Editing a nanobody against a bacterial DUF3846 domain-containing protein

Target, the DUF3846 domain-containing protein: MPSGQTKILRTDGTEEIINRKVPWTELETILNCDCFDTVNLHDGHVMLVDDNGIADAKQINHKATDLYHGVCRPGTTFPIVGDVAIVWDEDFA

Starting nanobody (both chains numbered sequentially): EVQLVESGGGLVQPGGSLRLSCAASGSISSFKVMAWYRQAPGKGRELVAGIFSSGITFYADSVKGRFTISRDNAKNTLYLQMNSLRPEDTAVYYCAFIYRGYGSEDEIEYWGQGTLVTVSS

Predicted structure:
Amino acid sequence: MPSGQTKILRTDGTEEIINRKVPWTELETILNCDCFDTVNLHDGHVMLVDDNGIADAKQINHKATDLYHGVCRPGTTFPIVGDVAIVWDEDFA
Amino acid sequence: EVQLVESGGGLVQPGGSLRLSCAASGSISSFKVMAWYRQAPGKGRELVAGIFSSGITFYADSVKGRFTISRDNAKNTLYLQMNSLRPEDTAVYYCAFIYRGYGSEDEIEYWGQGTLVTVSS
Repeated sequence: MPSGQTKILRTDGTEEIINRKVPWTELETILNCDCFDTVNLHDGHVMLVDDNGIADAKQINHKATDLYHGVCRPGTTFPIVGDVAIVWDEDFA
Repeated sequence: EVQLVESGGGLVQPGGSLRLSCAASGSISSFKVMAWYRQAPGKGRELVAGIFSSGITFYADSVKGRFTISRDNAKNTLYLQMNSLRPEDTAVYYCAFIYRGYGSEDEIEYWGQGTLVTVSS
């Protein structure tokens, strides 16, 4: 993903590219959450995940789960829930 | 500190069933994720099944349709019902609990000591 872009992966399998850096507070609205947790994707990107998604009973995000499993030891990870954003680590800091 | 004690392991023939229990020394209602892992000899530990605090369950592909995870918050106990057991299910089974994080094995805060399940004809 090019620098300065934000990707949204939704639980229904749809993806959206936003051709700009998205401010943190706007990401909260897009992802319908109050707080993020971060998952390092090890290619300069991070995945932003709703910190309360499990407690709020959000659905499993299969595409996000596959991305997470791709950077973890096979068979060791829990599913990701909720819509997620993928951003450059540098853009998030 | 919460202590986790697994029980219910044993020797069983292929096609048989076992029910594992994981008793916690404290309340389990605050844990974000509760899961069963297993480790076969010479292999890495792998996720078998989990349950989120929301009640949503998830399973490794190798056990879907055969294993059922459940919990009893009043008894502070996590269960794994294992049906249609196969020799490849032979492993030490561990329960694992975390309060926070989007969970990998590295984020597990509490592990039990394990219970051995042997499936042999």

All structures and binding effects here came from computer prediction, not laboratory measurement.

Trial 1 was F52W/Y102M. In the nanobody, F52 (CDR2) lay against target I54, F78, P79 and V81. Y102 (CDR3) touched target V49, D50, I54, I80 and V81 and hydrogen-bonded to D50, G53 and Y68. Predicted binding went down, with no reliable pose. Methionine lacks tyrosine's ring and hydroxyl, and tryptophan may have crowded its site.

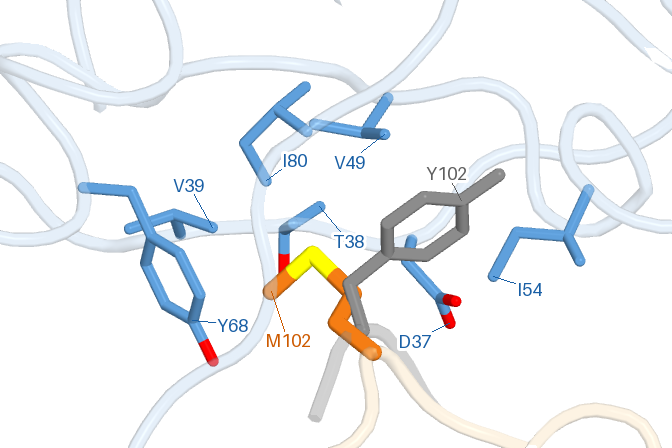
Y102M near target V49, I54 and I80, with the old side chain gray, the new one orange and target residues blue. Here and below, any dashes link polar atoms that lie close in one sampled model; a bond that most other predictions lack is treated as absent in the text.

Trial 2, S54L/I98Y, changed a CDR2 serine touching target A57 and a CDR3 isoleucine touching target F78. The computed verdict was detrimental, and the pose became uncertain. Both replacements were larger and perhaps lacked room.

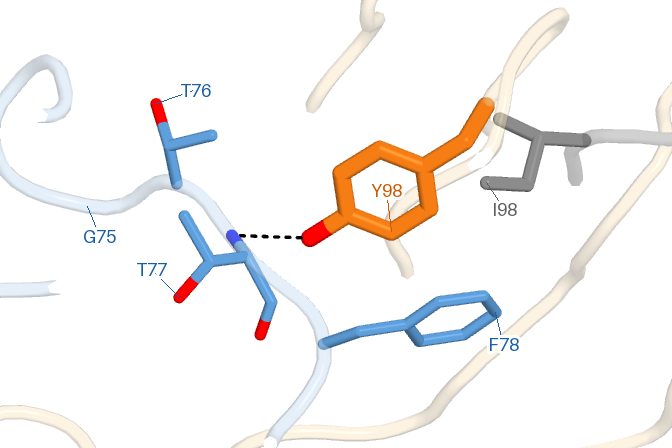
I98Y near target T76, T77 and F78.

Trial 3 was A35I/G101H. A35 (CDR1) grazed target F78, while G101 (CDR3) had no lasting contact. With these edits, expected affinity was much lower and no dependable pose emerged. The old contacts explain little, though isoleucine may have crowded the space beside F78.

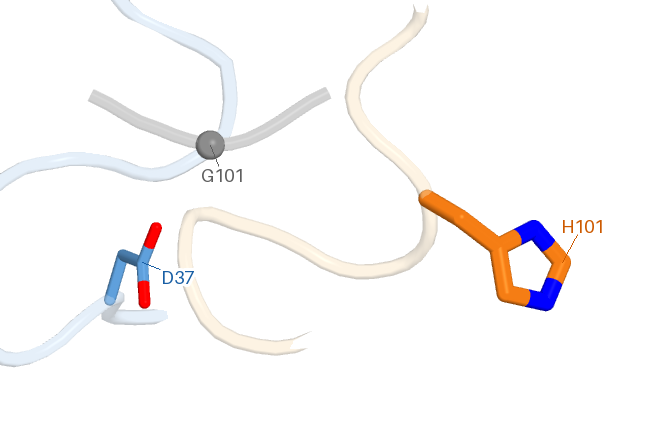
G101H, overlaid on the parent's pose, near target D37.

Trial 4, Y102L/E105D, replaced the well-connected tyrosine and a CDR3 glutamate that formed a salt bridge with target R73 and a backbone hydrogen bond with T76. Modelled binding fell, leaving the placement unclear. Leucine offers no side-chain hydrogen bonds, and the shorter aspartate may have struggled to reach R73.

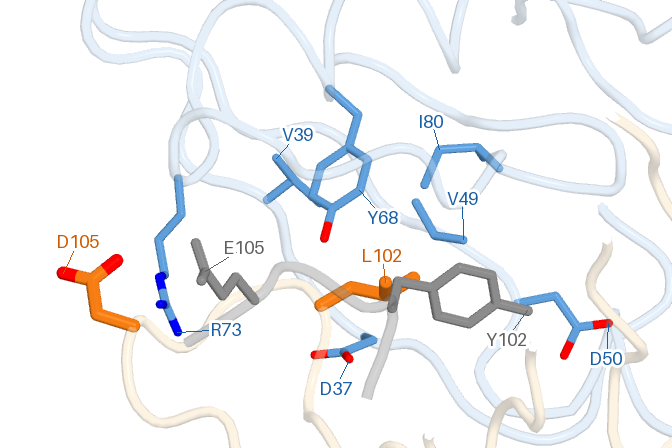
Y102L/E105D near target V49, D50, R73 and I80.

Trial 5, F52K/E105L, altered the ring on the target's I54/F78/P79/V81 patch and the partner of target R73. The prediction was unfavorable, without a trustworthy pose. A charge on a greasy patch and a lost salt bridge were both plausible costs.

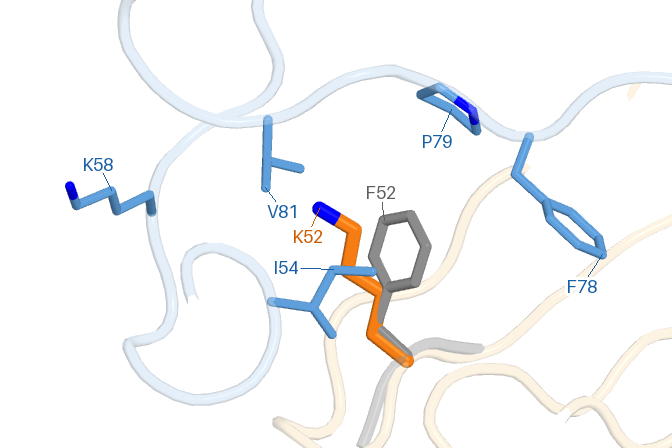
F52K, overlaid on the parent's pose, near target I54, F78, P79 and V81.

Trial 6, F52V/Y102G, replaced both aromatics that touched target I54 and V81. Predicted affinity was far lower, and the complex was poorly defined. Such small replacements probably left much of that hydrophobic surface uncovered.

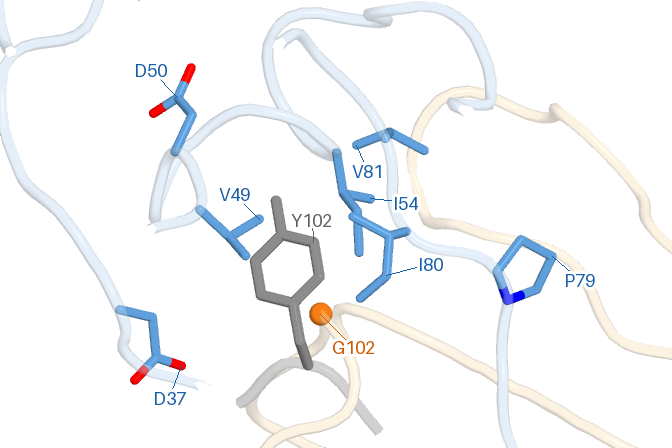
Y102G, overlaid on the parent's pose, near target V49, I54, I80 and V81.

Trial 7 was A35Y/G103P. A35 brushed target F78, and G103 (CDR3) shared a backbone hydrogen bond with it. Computed binding dropped sharply, with no settled pose. Proline restricts the loop and has no amide hydrogen to donate, while tyrosine may have been too big for position 35.

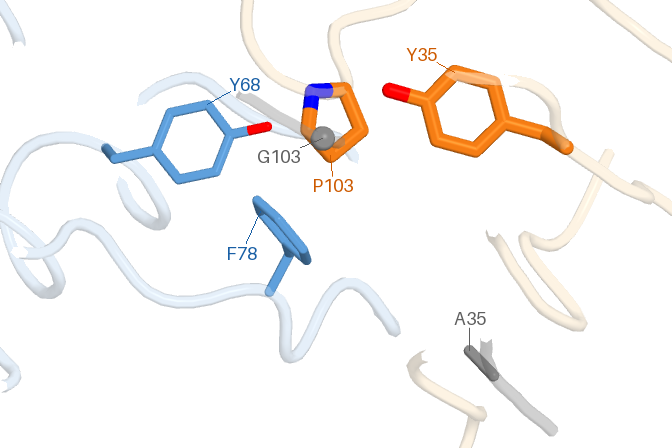
G103P/A35Y near target Y68 and F78.

Trial 8, V33P/I56A, changed a CDR1 valine resting on target F78 and a CDR2 isoleucine resting on target A57. It was predicted to be harmful, and the docking was uncertain. Proline may have distorted CDR1, and alanine offered less packing surface.

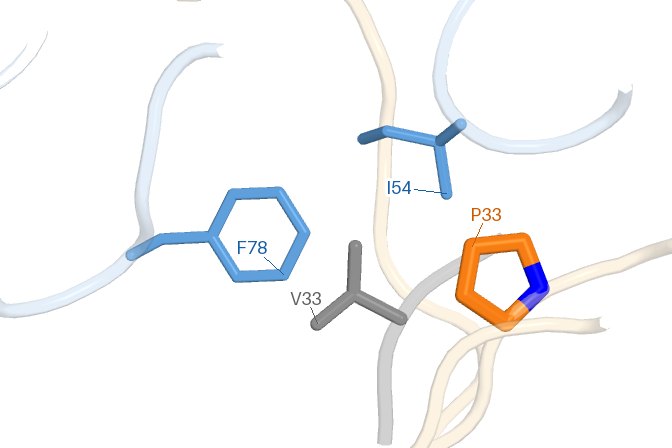
V33P near target I54 and F78.

Trial 9 was G101L/G103Y. G101 had no persistent partner, and G103 had its backbone bond to target F78. Expected affinity was higher, and this became the parent. The pose shifted: L101 met target F78, while Y103 packed against target V49, Y68, P79 and I80 and hydrogen-bonded to D37, Y68 and P79. Nanobody Y102 lost its contacts with target V49 and D50, and K32 left target I54. Y103 seemingly took over part of its neighbor's role, although the gain belonged to the pair of edits.

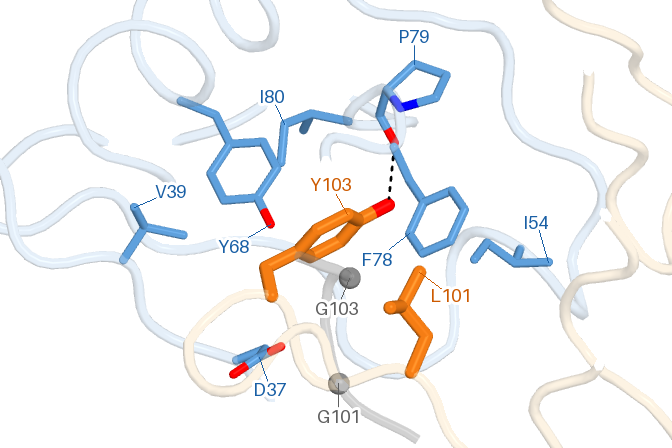
G103Y/G101L near target D37, Y68, F78, P79 and I80.

Trial 10 was V33I/F58Y. V33 touched target F78, and F58 (CDR2) lay on target F78 and P79. Predicted binding fell steeply, and no reliable pose remained. Each edit added just one heavy atom, suggesting a tight fit at one or both sites.

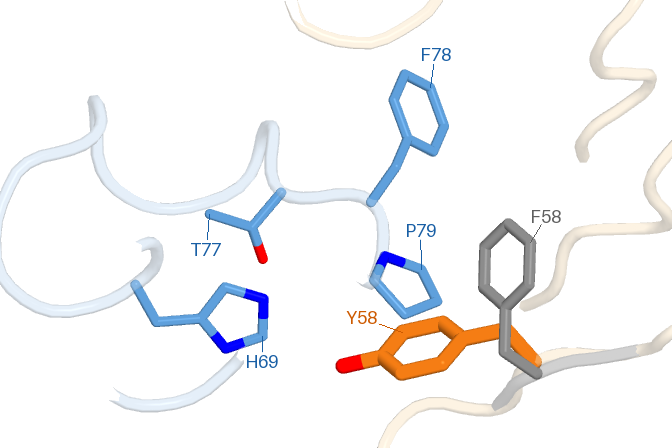
F58Y, overlaid on the parent's pose, near target T77, F78 and P79.

Trial 11 was Y102K/E109D, both in CDR3. Y102 now only skimmed target D37 and D51, and E109 had no steady partner. The computed verdict was beneficial, so both edits were carried forward. K102 formed a salt bridge with target D51, as did nanobody R100, while D109 made no lasting contact. Nanobody K32 and L47 gained target A55 and T77 respectively, and Y103 lost its bond to target Y68. Charge pairing probably helped, now that the shifted pose had left the tyrosine at 102 with little to do.

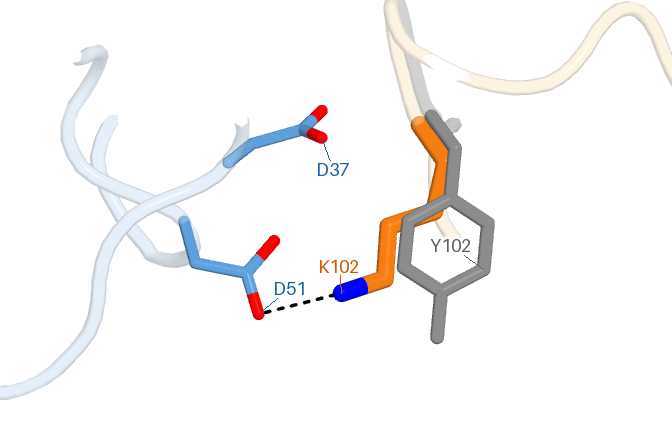
Y102K near target D37 and D51.

Trial 12 was L101G/Y103L. In this parent, L101 covered target I54 and F78, while Y103 packed against target D37, V39, V49, Y68, P79 and I80. Modelled affinity was much lower, with the placement unresolved. Glycine removed a hydrophobic side chain, and leucine likely could not match tyrosine's reach or its hydrogen bond to the P79 backbone.

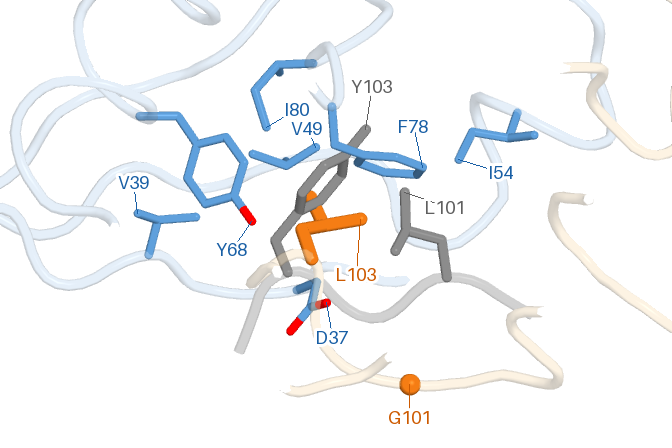
Y103L/L101G near target V49, I54, Y68, F78 and I80.

Trial 13 was F58Y/S104L. F58 sat on target F78 and P79, and S104 (CDR3) hydrogen-bonded to target D37. Predicted binding went far down. Y58 kept both contacts, but L104 merely brushed target T38. In the framework, Y37 gained a bond to target T76 and L47 lost target T77. Losing the serine's bond was the most visible cost, though the added hydroxyl at 58 may also have hurt.

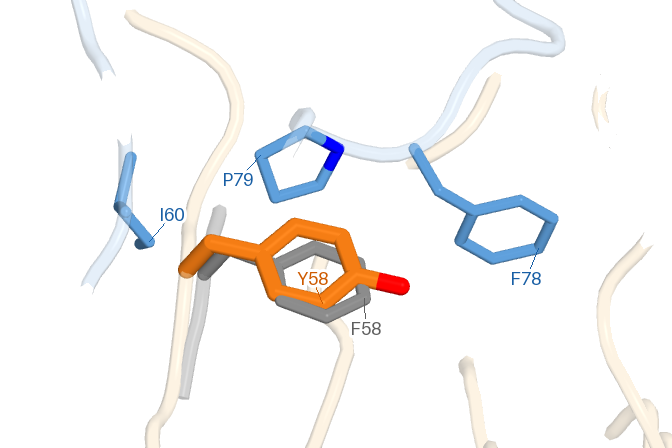
F58Y near target I60, F78 and P79.

Trial 14, F58K/L101M, changed two residues flanking target F78, the first also touching P79 and the second I54. The prediction was strongly unfavorable and gave no dependable pose. Lysine probably suited this nonpolar surface poorly, so the milder methionine edit could not be judged.

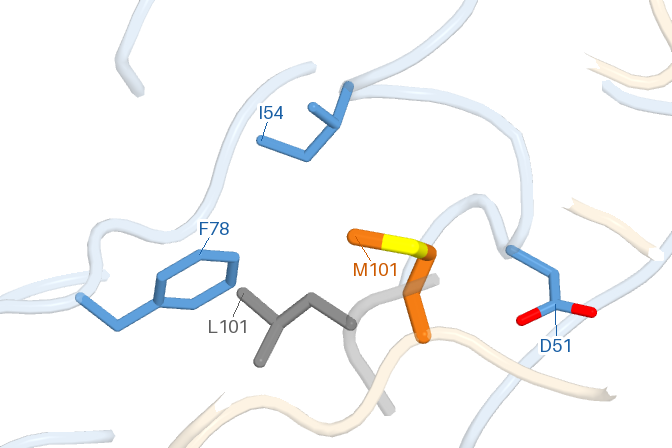
L101M near target D51, I54 and F78.

Trial 15, F58L/D106Y, replaced the ring on target F78 and P79 and a CDR3 aspartate lightly touching target R73 and T76. Expected affinity was far lower, and the pose was unclear. Leucine may have packed less well than a flat ring, and tyrosine removed a negative charge near the arginine.

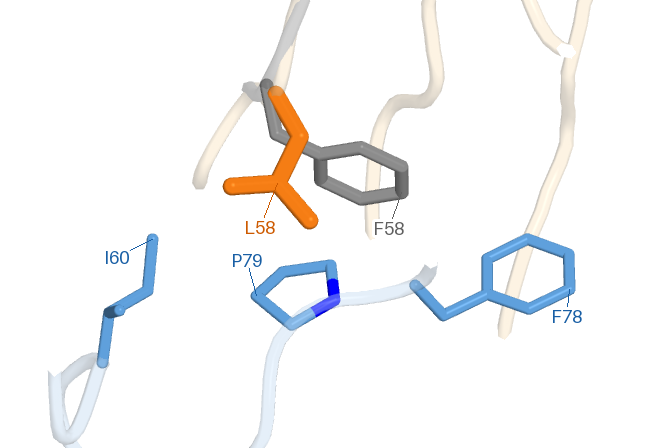
F58L, overlaid on the parent's pose, near target I60, F78 and P79.

Trial 16 was K32H/R100K. K32 (CDR1) touched target A55, while R100 (CDR3) had a salt bridge with target D51 and hydrogen bonds to its backbone and to N52. Computed binding went up, making this the parent. H32 stayed on A55, and K100 kept the salt bridge and the N52 bond, trading the backbone bond for packing on D51. Such similar contacts do not explain the gain.

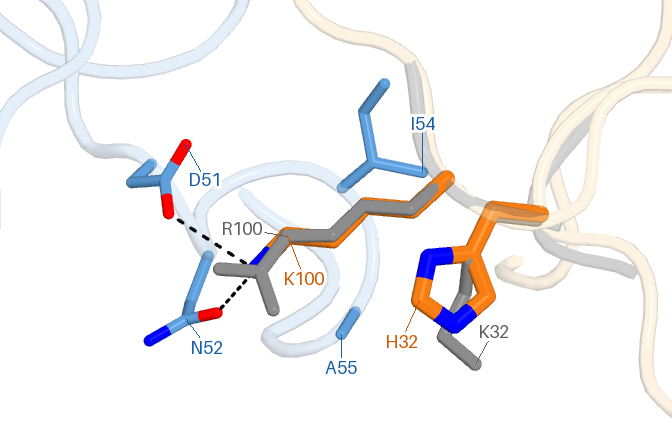
R100K/K32H near target D51, N52 and A55.

Trial 17, H32K/Y103G, reverted the histidine on target A55 and the tyrosine spanning target V39, V49, Y68, P79 and I80. The modelled effect was severely detrimental, with no credible pose. Since K32 had been tolerated in earlier parents, losing Y103 was the likelier cause.

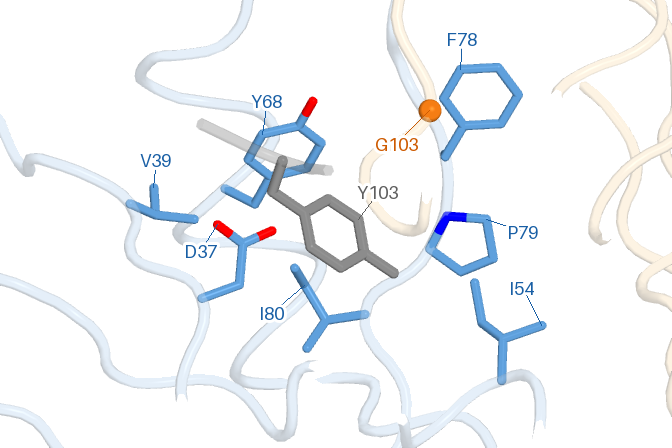
Y103G, overlaid on the parent's pose, near target V39, Y68, P79 and I80.

Trial 18, K100G/L101G, removed the lysine bonded to target D51 and N52 and the leucine on target I54 and F78. Predicted affinity was much lower. G100 held no steady contact, and G101 only grazed I54 and F78. Nanobody L47 lost target T77 and F78, while Y37 and F52 gained target T76 and F78 respectively. These gains apparently could not replace the salt bridge and packing, and adjacent glycines may have loosened the loop.

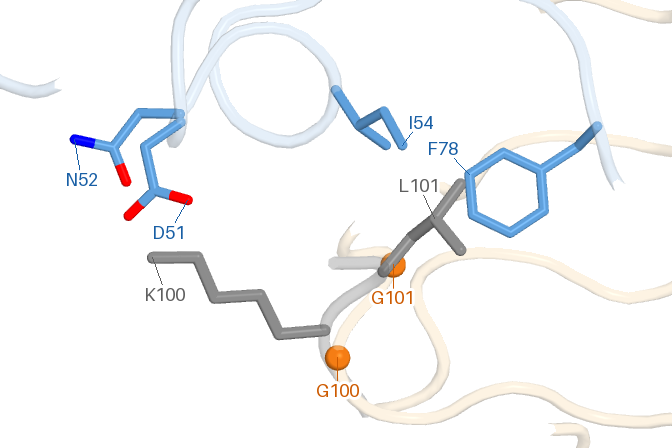
L101G/K100G near target D51, N52, I54 and F78.

Trial 19 was F58Y/L101D. Both old residues touched target F78, with F58 also on P79 and L101 on I54. Predicted binding dropped heavily, and the pose was unreliable. Aspartate brought charge to a hydrophobic spot near the acidic target D51, a likely penalty, though F58Y could have contributed.

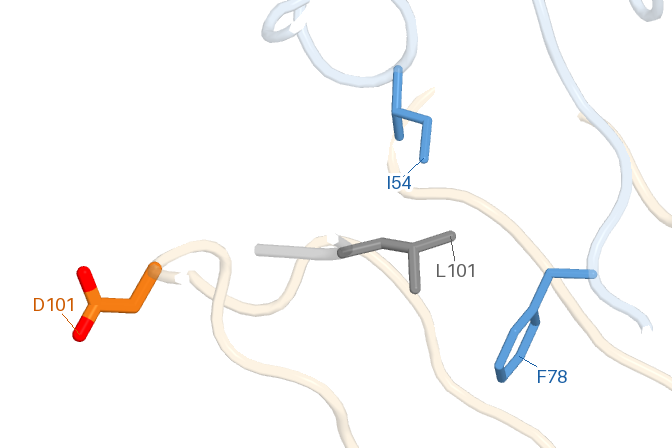
L101D, overlaid on the parent's pose, near target I54 and F78.

The best design came from trial 16 and carried K32H/R100K/G101L/Y102K/G103Y/E109D. It had a confidently modelled interface and was predicted to bind far better than the start.

Final nanobody: EVQLVESGGGLVQPGGSLRLSCAASGSISSFHVMAWYRQAPGKGRELVAGIFSSGITFYADSVKGRFTISRDNAKNTLYLQMNSLRPEDTAVYYCAFIYKLKYSEDEIDYWGQGTLVTVSS

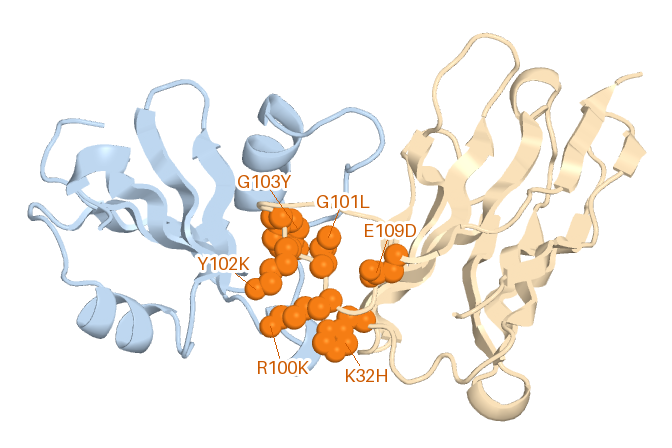
The final complex, with the target pale blue, the nanobody pale orange and side chains differing from the start as orange spheres.

Because edits came in pairs, preferences at single positions remain inferences. The predictions favor hydrophobic cover for the target's I54/F78/P79/V81 patch, supplied by nanobody V33, L47, F52, F58, I98 and L101. They also favor a tyrosine at 103 reaching across target V39, V49, Y68 and I80 and bonding to the P79 backbone.

Around that core, the predictions favor complementary polar groups on the nanobody: lysines at 100 and 102 for target D51, serine at 104 for target D37, and aspartate at 106, which paired with target R73 in the final model. Lysine at 102 was tried only once Y103 was in place, and in the starting pose every variant lacking Y102 fared worse.

The changes to avoid, on these predictions, are charges on the hydrophobic patch, shrinking 101 or 103, proline at 33 or 103, and extra bulk at 35. Both phenylalanines are best kept, since every variant replacing F52 or F58 was predicted to bind less well, even with tyrosine at 58.